Student: Which surface of the target does this nanobody cover?

Tutor: A mostly helical patch on a CopG-family ribbon-helix-helix protein from Alphaproteobacteria, where small alanines lie among charged side chains. All structures and outcomes here are model predictions, so experiments might tell a different story.

Student: Here are the chains, each numbered sequentially, with no antibody numbering scheme.

Target: MTSSIRDNQKPKRGRPPTGGRGQMIGVRLQPDQLAALDAWIEAQGERLSRPEALRRILATALER

Starting nanobody: QVQLQESGGGLVQAGGSLRLSCAASGSISSIYLTGWYRQAPGKEREFVAAITSLGIPVYADSVKGRFTISRDNAKNTVYLQMNSLKPEDTAVYYCAVRLSSYTYRKYWGQGTQVTVSS

Here is the predicted structure of the unmutated complex.
Amino acid sequence: MTSSIRDNQKPKRGRPPTGGRGQMIGVRLQPDQLAALDAWIEAQGERLSRPEALRRILATALER
Amino acid sequence: QVQLQESGGGLVQAGGSLRLSCAASGSISSIYLTGWYRQAPGKEREFVAAITSLGIPVYADSVKGRFTISRDNAKNTVYLQMNSLKPEDTAVYYCAVRLSSYTYRKYWGQGTQVTVSS
């Protein structure tokens, strides 16, 4: 089954890691995961991009 | 477009409960997120809770354990059950919806006053 309906959100190839910026990975979120992420962003009270929000959630989850 | 009708606000003693309702009507083939926000006098509007189309809730830390957001798809209505109310919960409560993951635009209700007396 084709999971991405012609996934147009793939990162552009012109955005490689640059010295110390880290590596790029692609992540496919199911609709409910994306909505939960956006709801979490609303709860933060500041303007966060989805990639930045994911980085913060990851950092929080791993501090244990 | 989307029209939101809030109800259920009022005056309540500290420790009491209220249930707010947000009924959506109009061209609502899909709603991406529904949320509750509040604004006390002299303060910025703040997030309270949101629920996804599949029923996943998210809460502000200040209301976790006391407030519950839920949805009734048959009535196109989202509820905010507010228990153990405190004077600091006093505010105008607004319902808002996002219709799509592709836009940040929110459509807002008119607000309903919640006043919690000590």

Each mutant is compared with its parent, the best design so far. What happens with R98Y, Y104W and K106Y in CDR3? The binder's Arg98 forms salt bridges with target Asp38 and Glu42, its Lys106 also pairs with that glutamate, and its Tyr104 rests against target Arg47.

Tutor: The mutant ranks far worse. It has no reliable placement on the target, so new contacts cannot be read. Removing two positive partners of an acidic patch is a plausible cause.

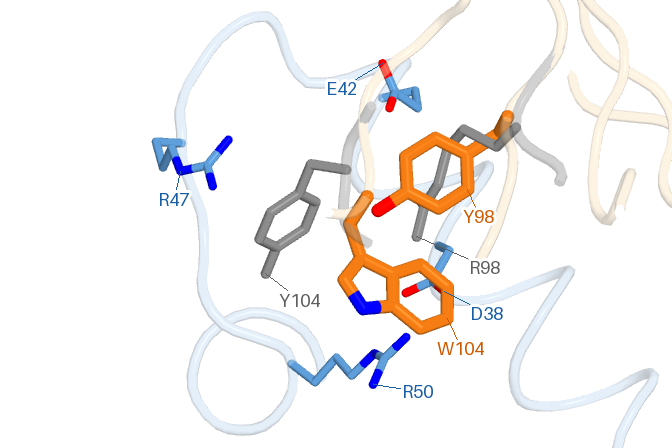
R98Y and Y104W laid onto the parent's pose near target Asp38, Glu42, Arg47 and Arg50, with old side chains gray, new ones orange and target residues blue. In every panel, a dashed line is a polar contact in that particular model; the text follows the consensus of the predictions, so the two can differ.

Student: What about S101A and Y104K? The binder's Ser101 hydrogen-bonds through its backbone to target Arg50, and its Tyr104 touches target Arg47.

Tutor: The calculation favors this pair, which becomes the parent. Alanine keeps the backbone bond, which needs no hydroxyl, while lysine finds no lasting partner. These contacts don't explain the gain.

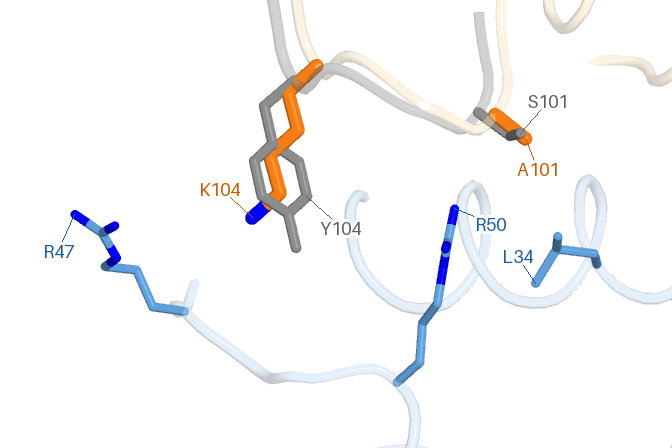
S101A and Y104K beside target Leu34, Arg47 and Arg50.

Student: Suppose A101S and K104Y reverse those edits, alongside P57T in CDR2? Of the old residues, only Ala101 holds the target, at Arg50.

Tutor: The ranking is about level, so the parent stays. Serine retains the backbone bond, tyrosine grazes target Arg50, and threonine makes no steady contact. That cautions against treating either earlier edit as essential.

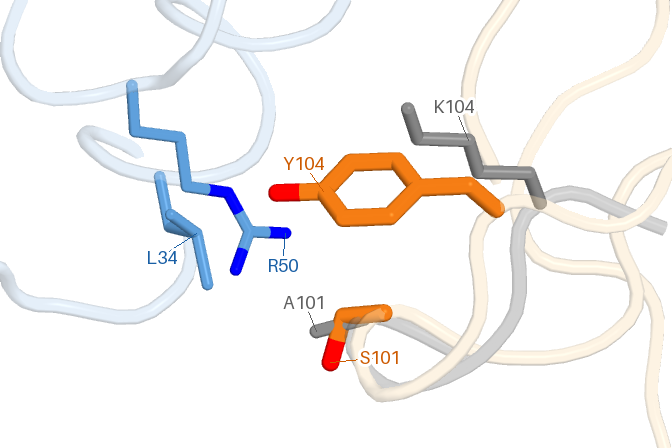
A101S and K104Y with target Leu34 and Arg50.

Student: And L33V with A50F? In CDR1, Leu33 lies against target Ala35, Asp38 and Ala39, while Ala50 in CDR2 just reaches the last of these.

Tutor: They are strongly disfavored by the calculation. Valine keeps only target Ala35, phenylalanine meets target Ala39 and Glu42, and binder Leu54 loses its backbone bond to target Asp32. Shortening one side chain while enlarging another may unsettle the fit.

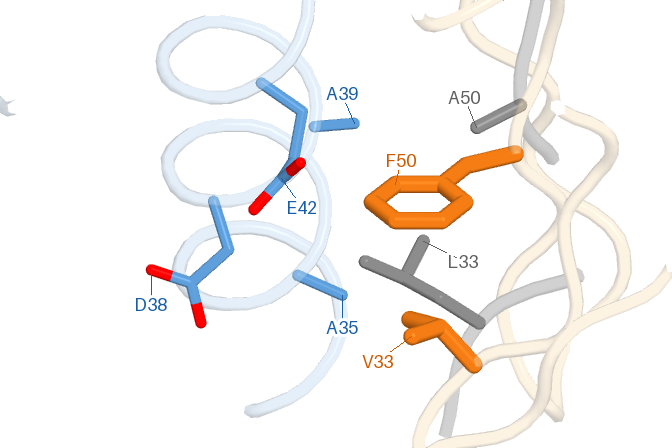
L33V and A50F near target Ala35, Asp38, Ala39 and Glu42.

Student: How do T52H and L54A fare in CDR2? Both old residues touch and hydrogen-bond to target Asp32, and the threonine also covers target Ala35 and Ala36.

Tutor: They are expected to reduce affinity sharply. Histidine keeps the alanine contacts but loses the aspartate, which the new Ala54 only brushes. Binder Ser53 loses its bond there too, suggesting that the loop's whole grip loosens.

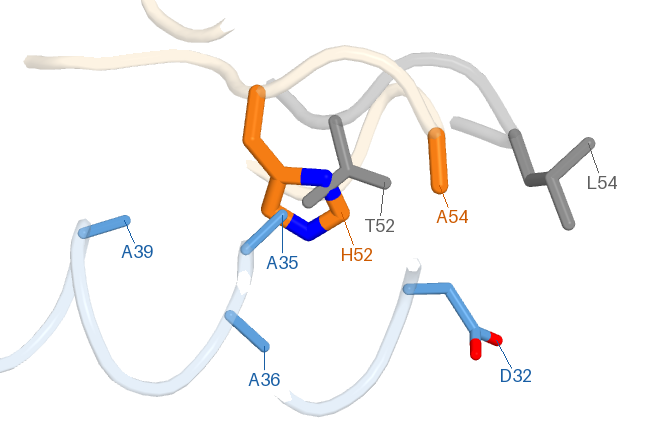
T52H and L54A with target Asp32, Ala35, Ala36 and Ala39.

Student: What if those positions take T52S and L54Q, together with Y32D in CDR1? Binder Tyr32 lies on target Leu34, Ala35 and Asp38, hydrogen-bonding to the aspartate and to the backbone of the other two.

Tutor: The calculation has no clear preference. The new aspartate and serine make only glancing contact, and glutamine rests on target Asp32. Fresh packing elsewhere, including framework Tyr37 on target Glu42 and framework Phe47 on target Ala39, may offset the losses.

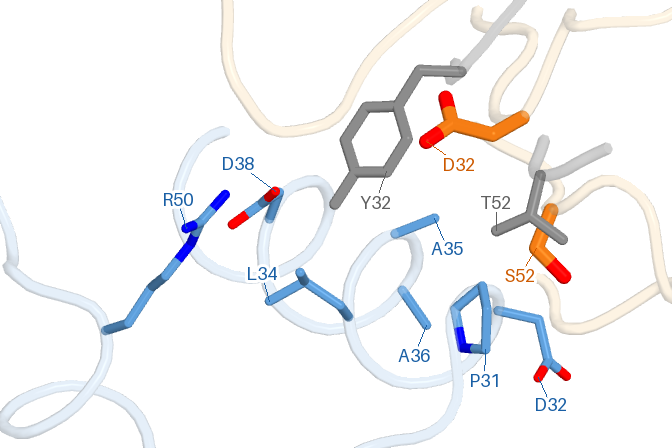
Y32D and T52S near target Asp32, Leu34, Ala35, Ala36 and Asp38.

Student: How about T52R and I56K? The binder's Thr52 bonds to target Asp32, and its Ile56 leans on the same residue.

Tutor: This mutant ranks far below the parent. Arginine forms a salt bridge with that aspartate, but lysine has no steady partner, and binder Ser53 and Leu54 lose their hydrogen bonds. Apparently one charge pair cannot replace a closely fitted loop.

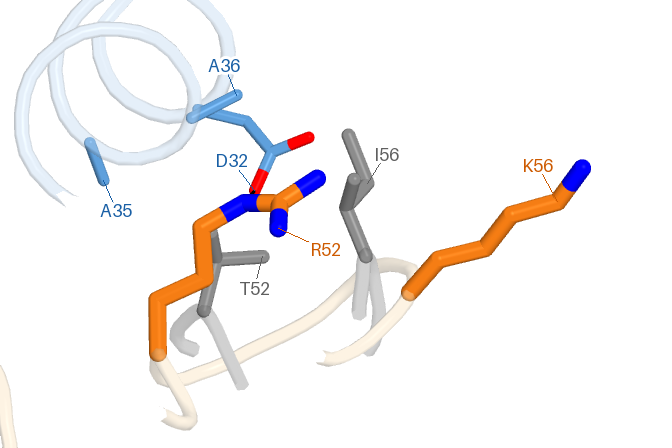
T52R and I56K beside target Asp32, Ala35 and Ala36.

Student: What comes of L33D and G55T? Binder Leu33 covers target Ala35, Asp38 and Ala39, while Gly55 in CDR2 skims target Asp32.

Tutor: A large drop in affinity is predicted, and no dependable bound arrangement emerges. A carboxylate beside target Asp38 would probably be repelled, though losing the flexible glycine could also matter.

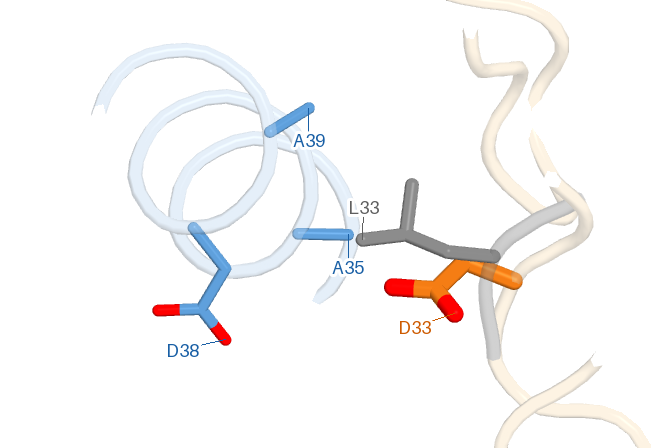
L33D with target Ala35, Asp38 and Ala39.

Student: And L54P, Y59R and R98A? The leucine's backbone bonds to target Asp32, the CDR2 tyrosine grazes target Ala43, and the arginine pairs with target Asp38.

Tutor: The calculation heavily disfavors them and leaves the pose uncertain. Proline restricts the backbone and has no amide hydrogen to donate, while alanine cannot form a salt bridge. Either could contribute.

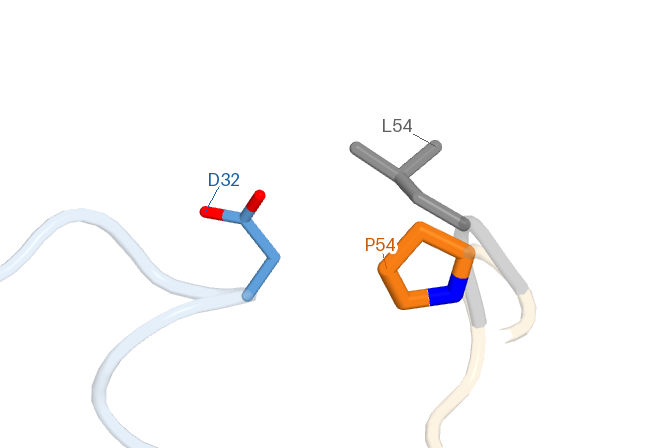
L54P beside target Asp32.

Student: What about L54G, V58F and Y102V? In CDR2, Leu54 contacts target Asp32 and Val58 sits on target Ala39. In CDR3, Tyr102 has no steady partner.

Tutor: That combination ranks worse. Glycine keeps the backbone bond, and phenylalanine spreads over target Ala36, Ala39 and Trp40. However, binder Thr52, Ser53 and Ile56 each lose a contact with target Asp32, so the larger ring may displace the loop.

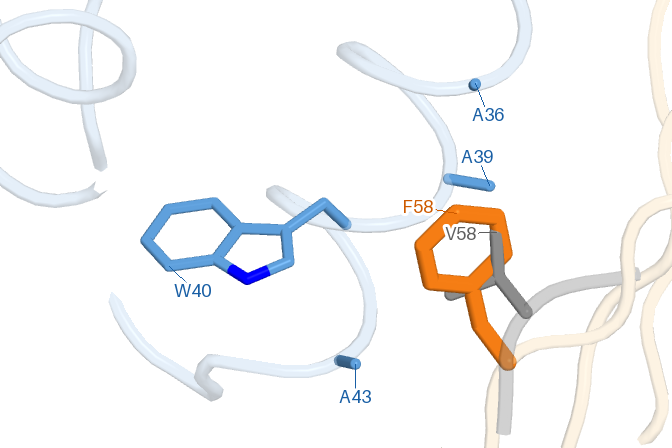
V58F among target Ala36, Ala39, Trp40 and Ala43.

Student: How does L54R do with Y59M, replacing the leucine on target Asp32 and the tyrosine at the edge of target Ala43?

Tutor: Expected affinity is essentially unchanged. Arginine preserves the packing and backbone bond without adding a salt bridge, and methionine stays clear of the target. Binder Ser53 loses its bond to target Asp32, so that bond alone seems dispensable.

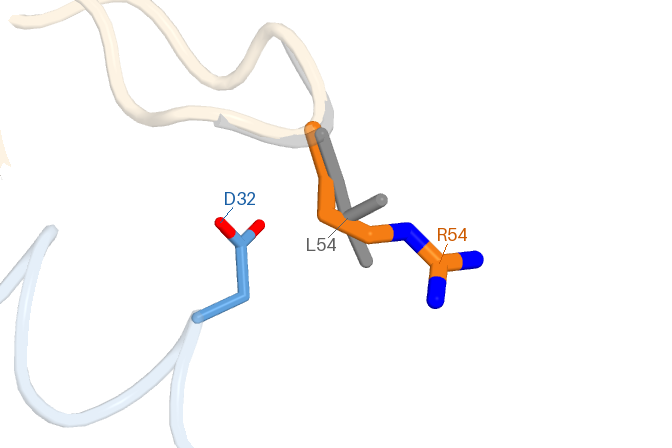
L54R next to target Asp32.

Student: And G55Y with Y59I? The old residues only brush target Asp32 and Ala43, respectively.

Tutor: The pair is disfavored by the calculation. Neither new side chain settles on the target. Binder Ser53 again loses its bond, but the previous mutant tolerates that, so the contacts leave this unexplained. Perhaps the turn needs glycine's flexibility.

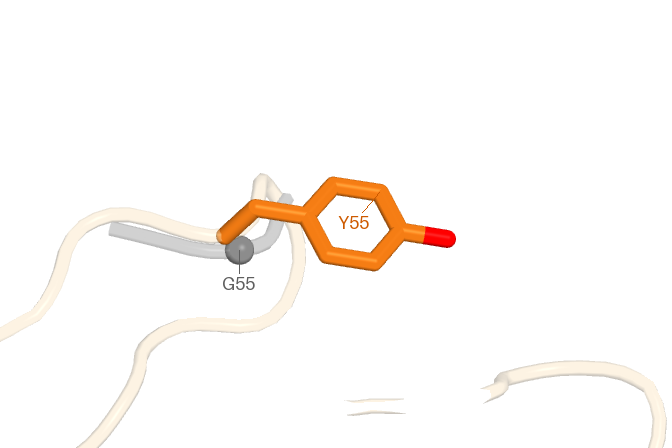
G55Y, with no target residue close enough to be drawn.

Student: What happens with Y32I, L33M and T52I? The tyrosine and leucine together cover target Leu34, Ala35, Asp38 and Ala39, and the threonine bonds to target Asp32.

Tutor: It ranks about even with the parent. Binder Ile32 meets target Pro31, Asp32 and Ala35, methionine loses contact, and binder Ile52 keeps threonine's packing without its hydrogen bond. New packing, including binder Ala101 against target Pro31 and Leu34, may compensate for the lost bonds.

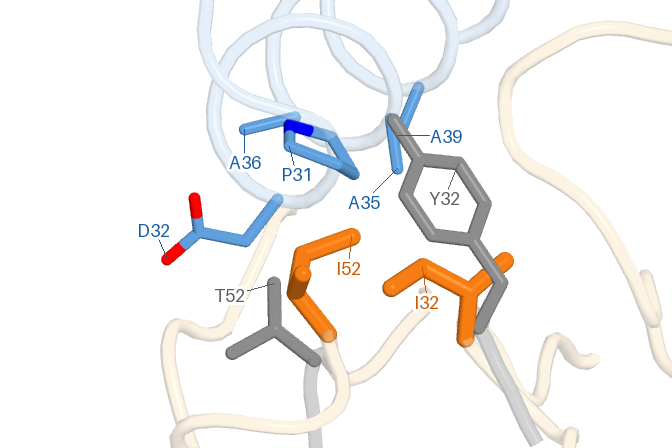
Y32I and T52I near target Pro31, Asp32, Ala35 and Ala36, with the parent laid onto the new pose.

Student: What about Y32R, L54G and P57T? The tyrosine bonds to target Leu34, Ala35 and Asp38, the leucine holds target Asp32, and the proline has no steady contact.

Tutor: These are expected to enhance affinity, and all three pass into the new parent. Binder Arg32 forms a salt bridge with target Asp32 and lies along target Pro31 and Ala35. Glycine retains the backbone bond, threonine stays off the target, and framework Tyr37 and Phe47 gain packing. The salt bridge is an attractive explanation, since the other two edits also occur in mutants that gain nothing, but no mutant isolates it.

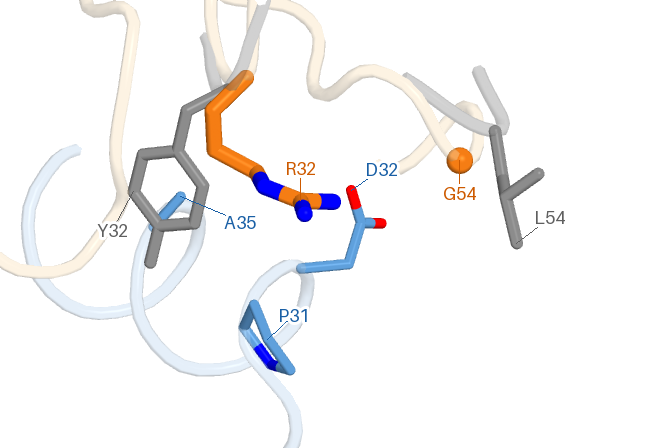
Y32R and L54G near target Pro31, Asp32 and Ala35, with the earlier binder laid onto the new pose.

Student: From that parent, how do A50F and R98N fare? The alanine just reaches target Ala39, and the arginine pairs with target Asp38.

Tutor: They rank worse. Phenylalanine rests on target Ala39, but asparagine finds no partner, and binder Arg32 loses its salt bridge and packing. Losing both charge pairs probably outweighs the ring's contact.

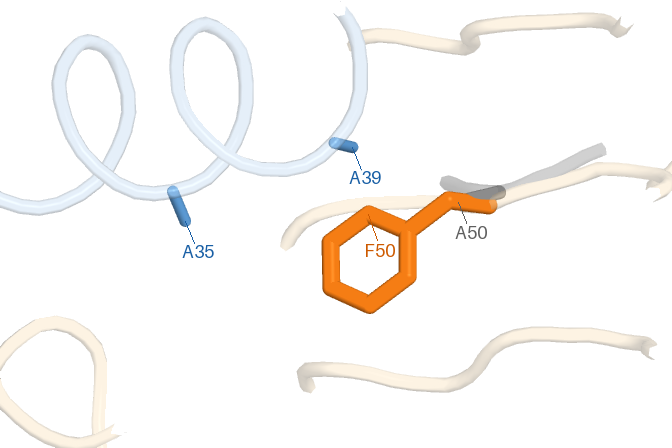
A50F beside target Ala35 and Ala39.

Student: And R32Y, I56K and Y102I? Here the arginine pairs with target Asp32, the isoleucine touches target Asp32 and Ala36, and the tyrosine now covers target Pro31 and Leu34.

Tutor: The calculation strongly disfavors this mutant, which sits differently on the target. Binder Tyr32 lands on target Ala43, lysine lies against target Asp38 near the like charge of target Arg50, and binder Ile102 has no lasting contact. Changing all three loops probably removes too much of what holds the parent's orientation.

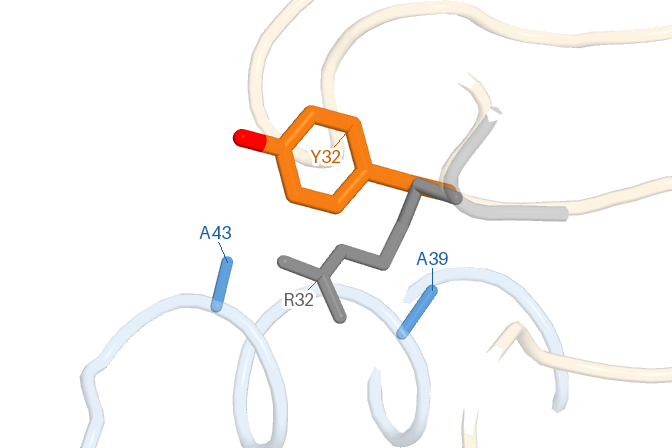
R32Y near target Ala39 and Ala43, with the parent laid onto the new pose.

Student: What of L33F and R98K, where leucine touches target Ala39 and arginine bridges to target Asp38?

Tutor: They are expected to reduce affinity. Phenylalanine keeps the alanine contact, but lysine scarcely reaches the aspartate, and binder Arg32 loses its hold. Positive charge alone may not replace arginine's reach and forked tip, although the added ring could also be responsible.

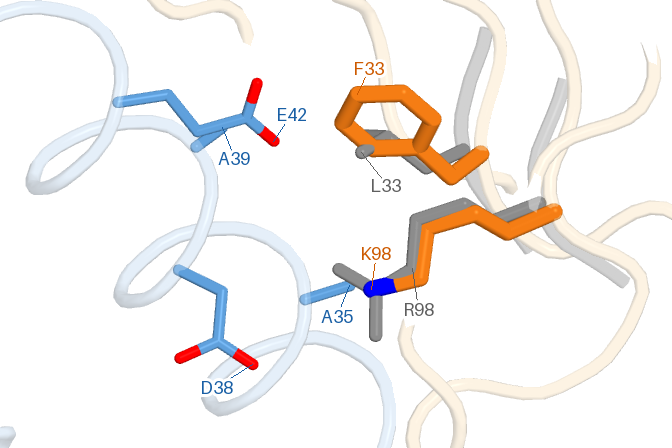
L33F and R98K with target Ala35, Asp38, Ala39 and Glu42.

Student: And if that same leucine and arginine take L33M and R98Y?

Tutor: The result ranks far worse. Methionine contacts target Ala35 and Ala39, but tyrosine makes no steady contact. Binder Arg32 loses its salt bridge, and CDR3 slips off target Pro31. Since L33M is tolerated in an earlier combination, losing binder Arg98 is the likelier cause.

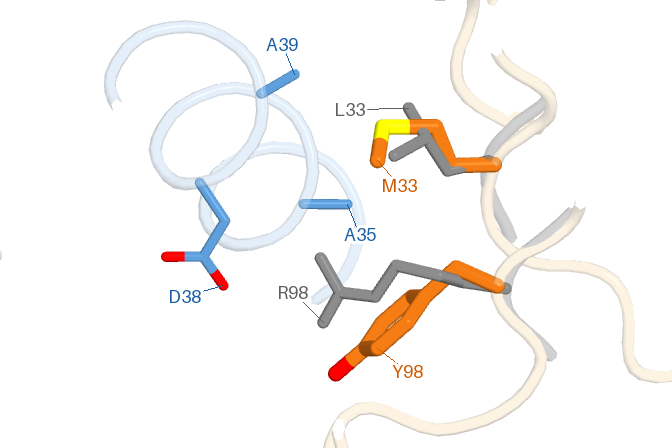
L33M and R98Y near target Ala35, Asp38 and Ala39.

Student: Which design comes out best overall?

Tutor: The one carrying Y32R, L54G, P57T, S101A and Y104K. It ranks far better than the start, and its predicted interface is moderately confident.

Its sequence is: QVQLQESGGGLVQAGGSLRLSCAASGSISSIRLTGWYRQAPGKEREFVAAITSGGITVYADSVKGRFTISRDNAKNTVYLQMNSLKPEDTAVYYCAVRLSAYTKRKYWGQGTQVTVSS

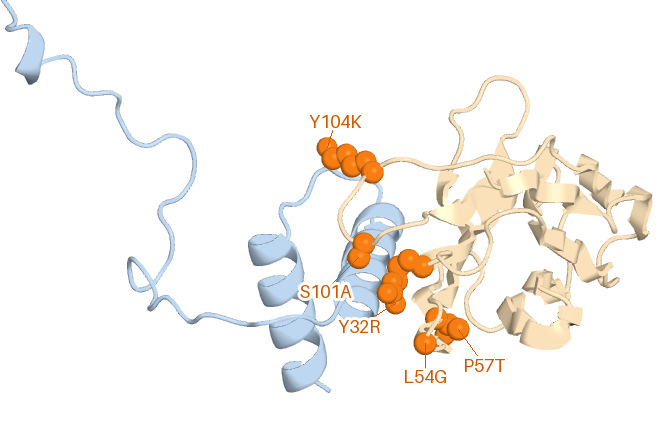
The whole final complex, with the target pale blue, the binder pale orange and side chains that differ from the start as orange spheres.

Student: So what does this target want from a binder?

Tutor: The predictions favor positive partners for its acidic residues: binder Arg32 for target Asp32, binder Arg98 for target Asp38, and binder Lys106, helped by framework Tyr37, for target Glu42. Every mutant lacking Arg98 ranks lower, though each carries other edits too.

They also favor a compact CDR2, with binder Thr52, Ser53 and the backbone at 54 hydrogen-bonding to target Asp32. Binder position 52 tolerates serine or isoleucine, and 54 accepts varied side chains. The target's alanines suit nonpolar cover from binder Leu33, Phe47, Ile56 and Val58, while binder Ala101 and Tyr102 cover target Pro31 and Leu34.

On the binder, the predictions argue against histidine or arginine at 52, lysine at 56, aspartate at 33, proline at 54, phenylalanine at 50 or 58, and replacing Gly55. Those warnings all come from combined edits, but they suggest that added charge or bulk is worthwhile only when the surrounding loops can keep their fit.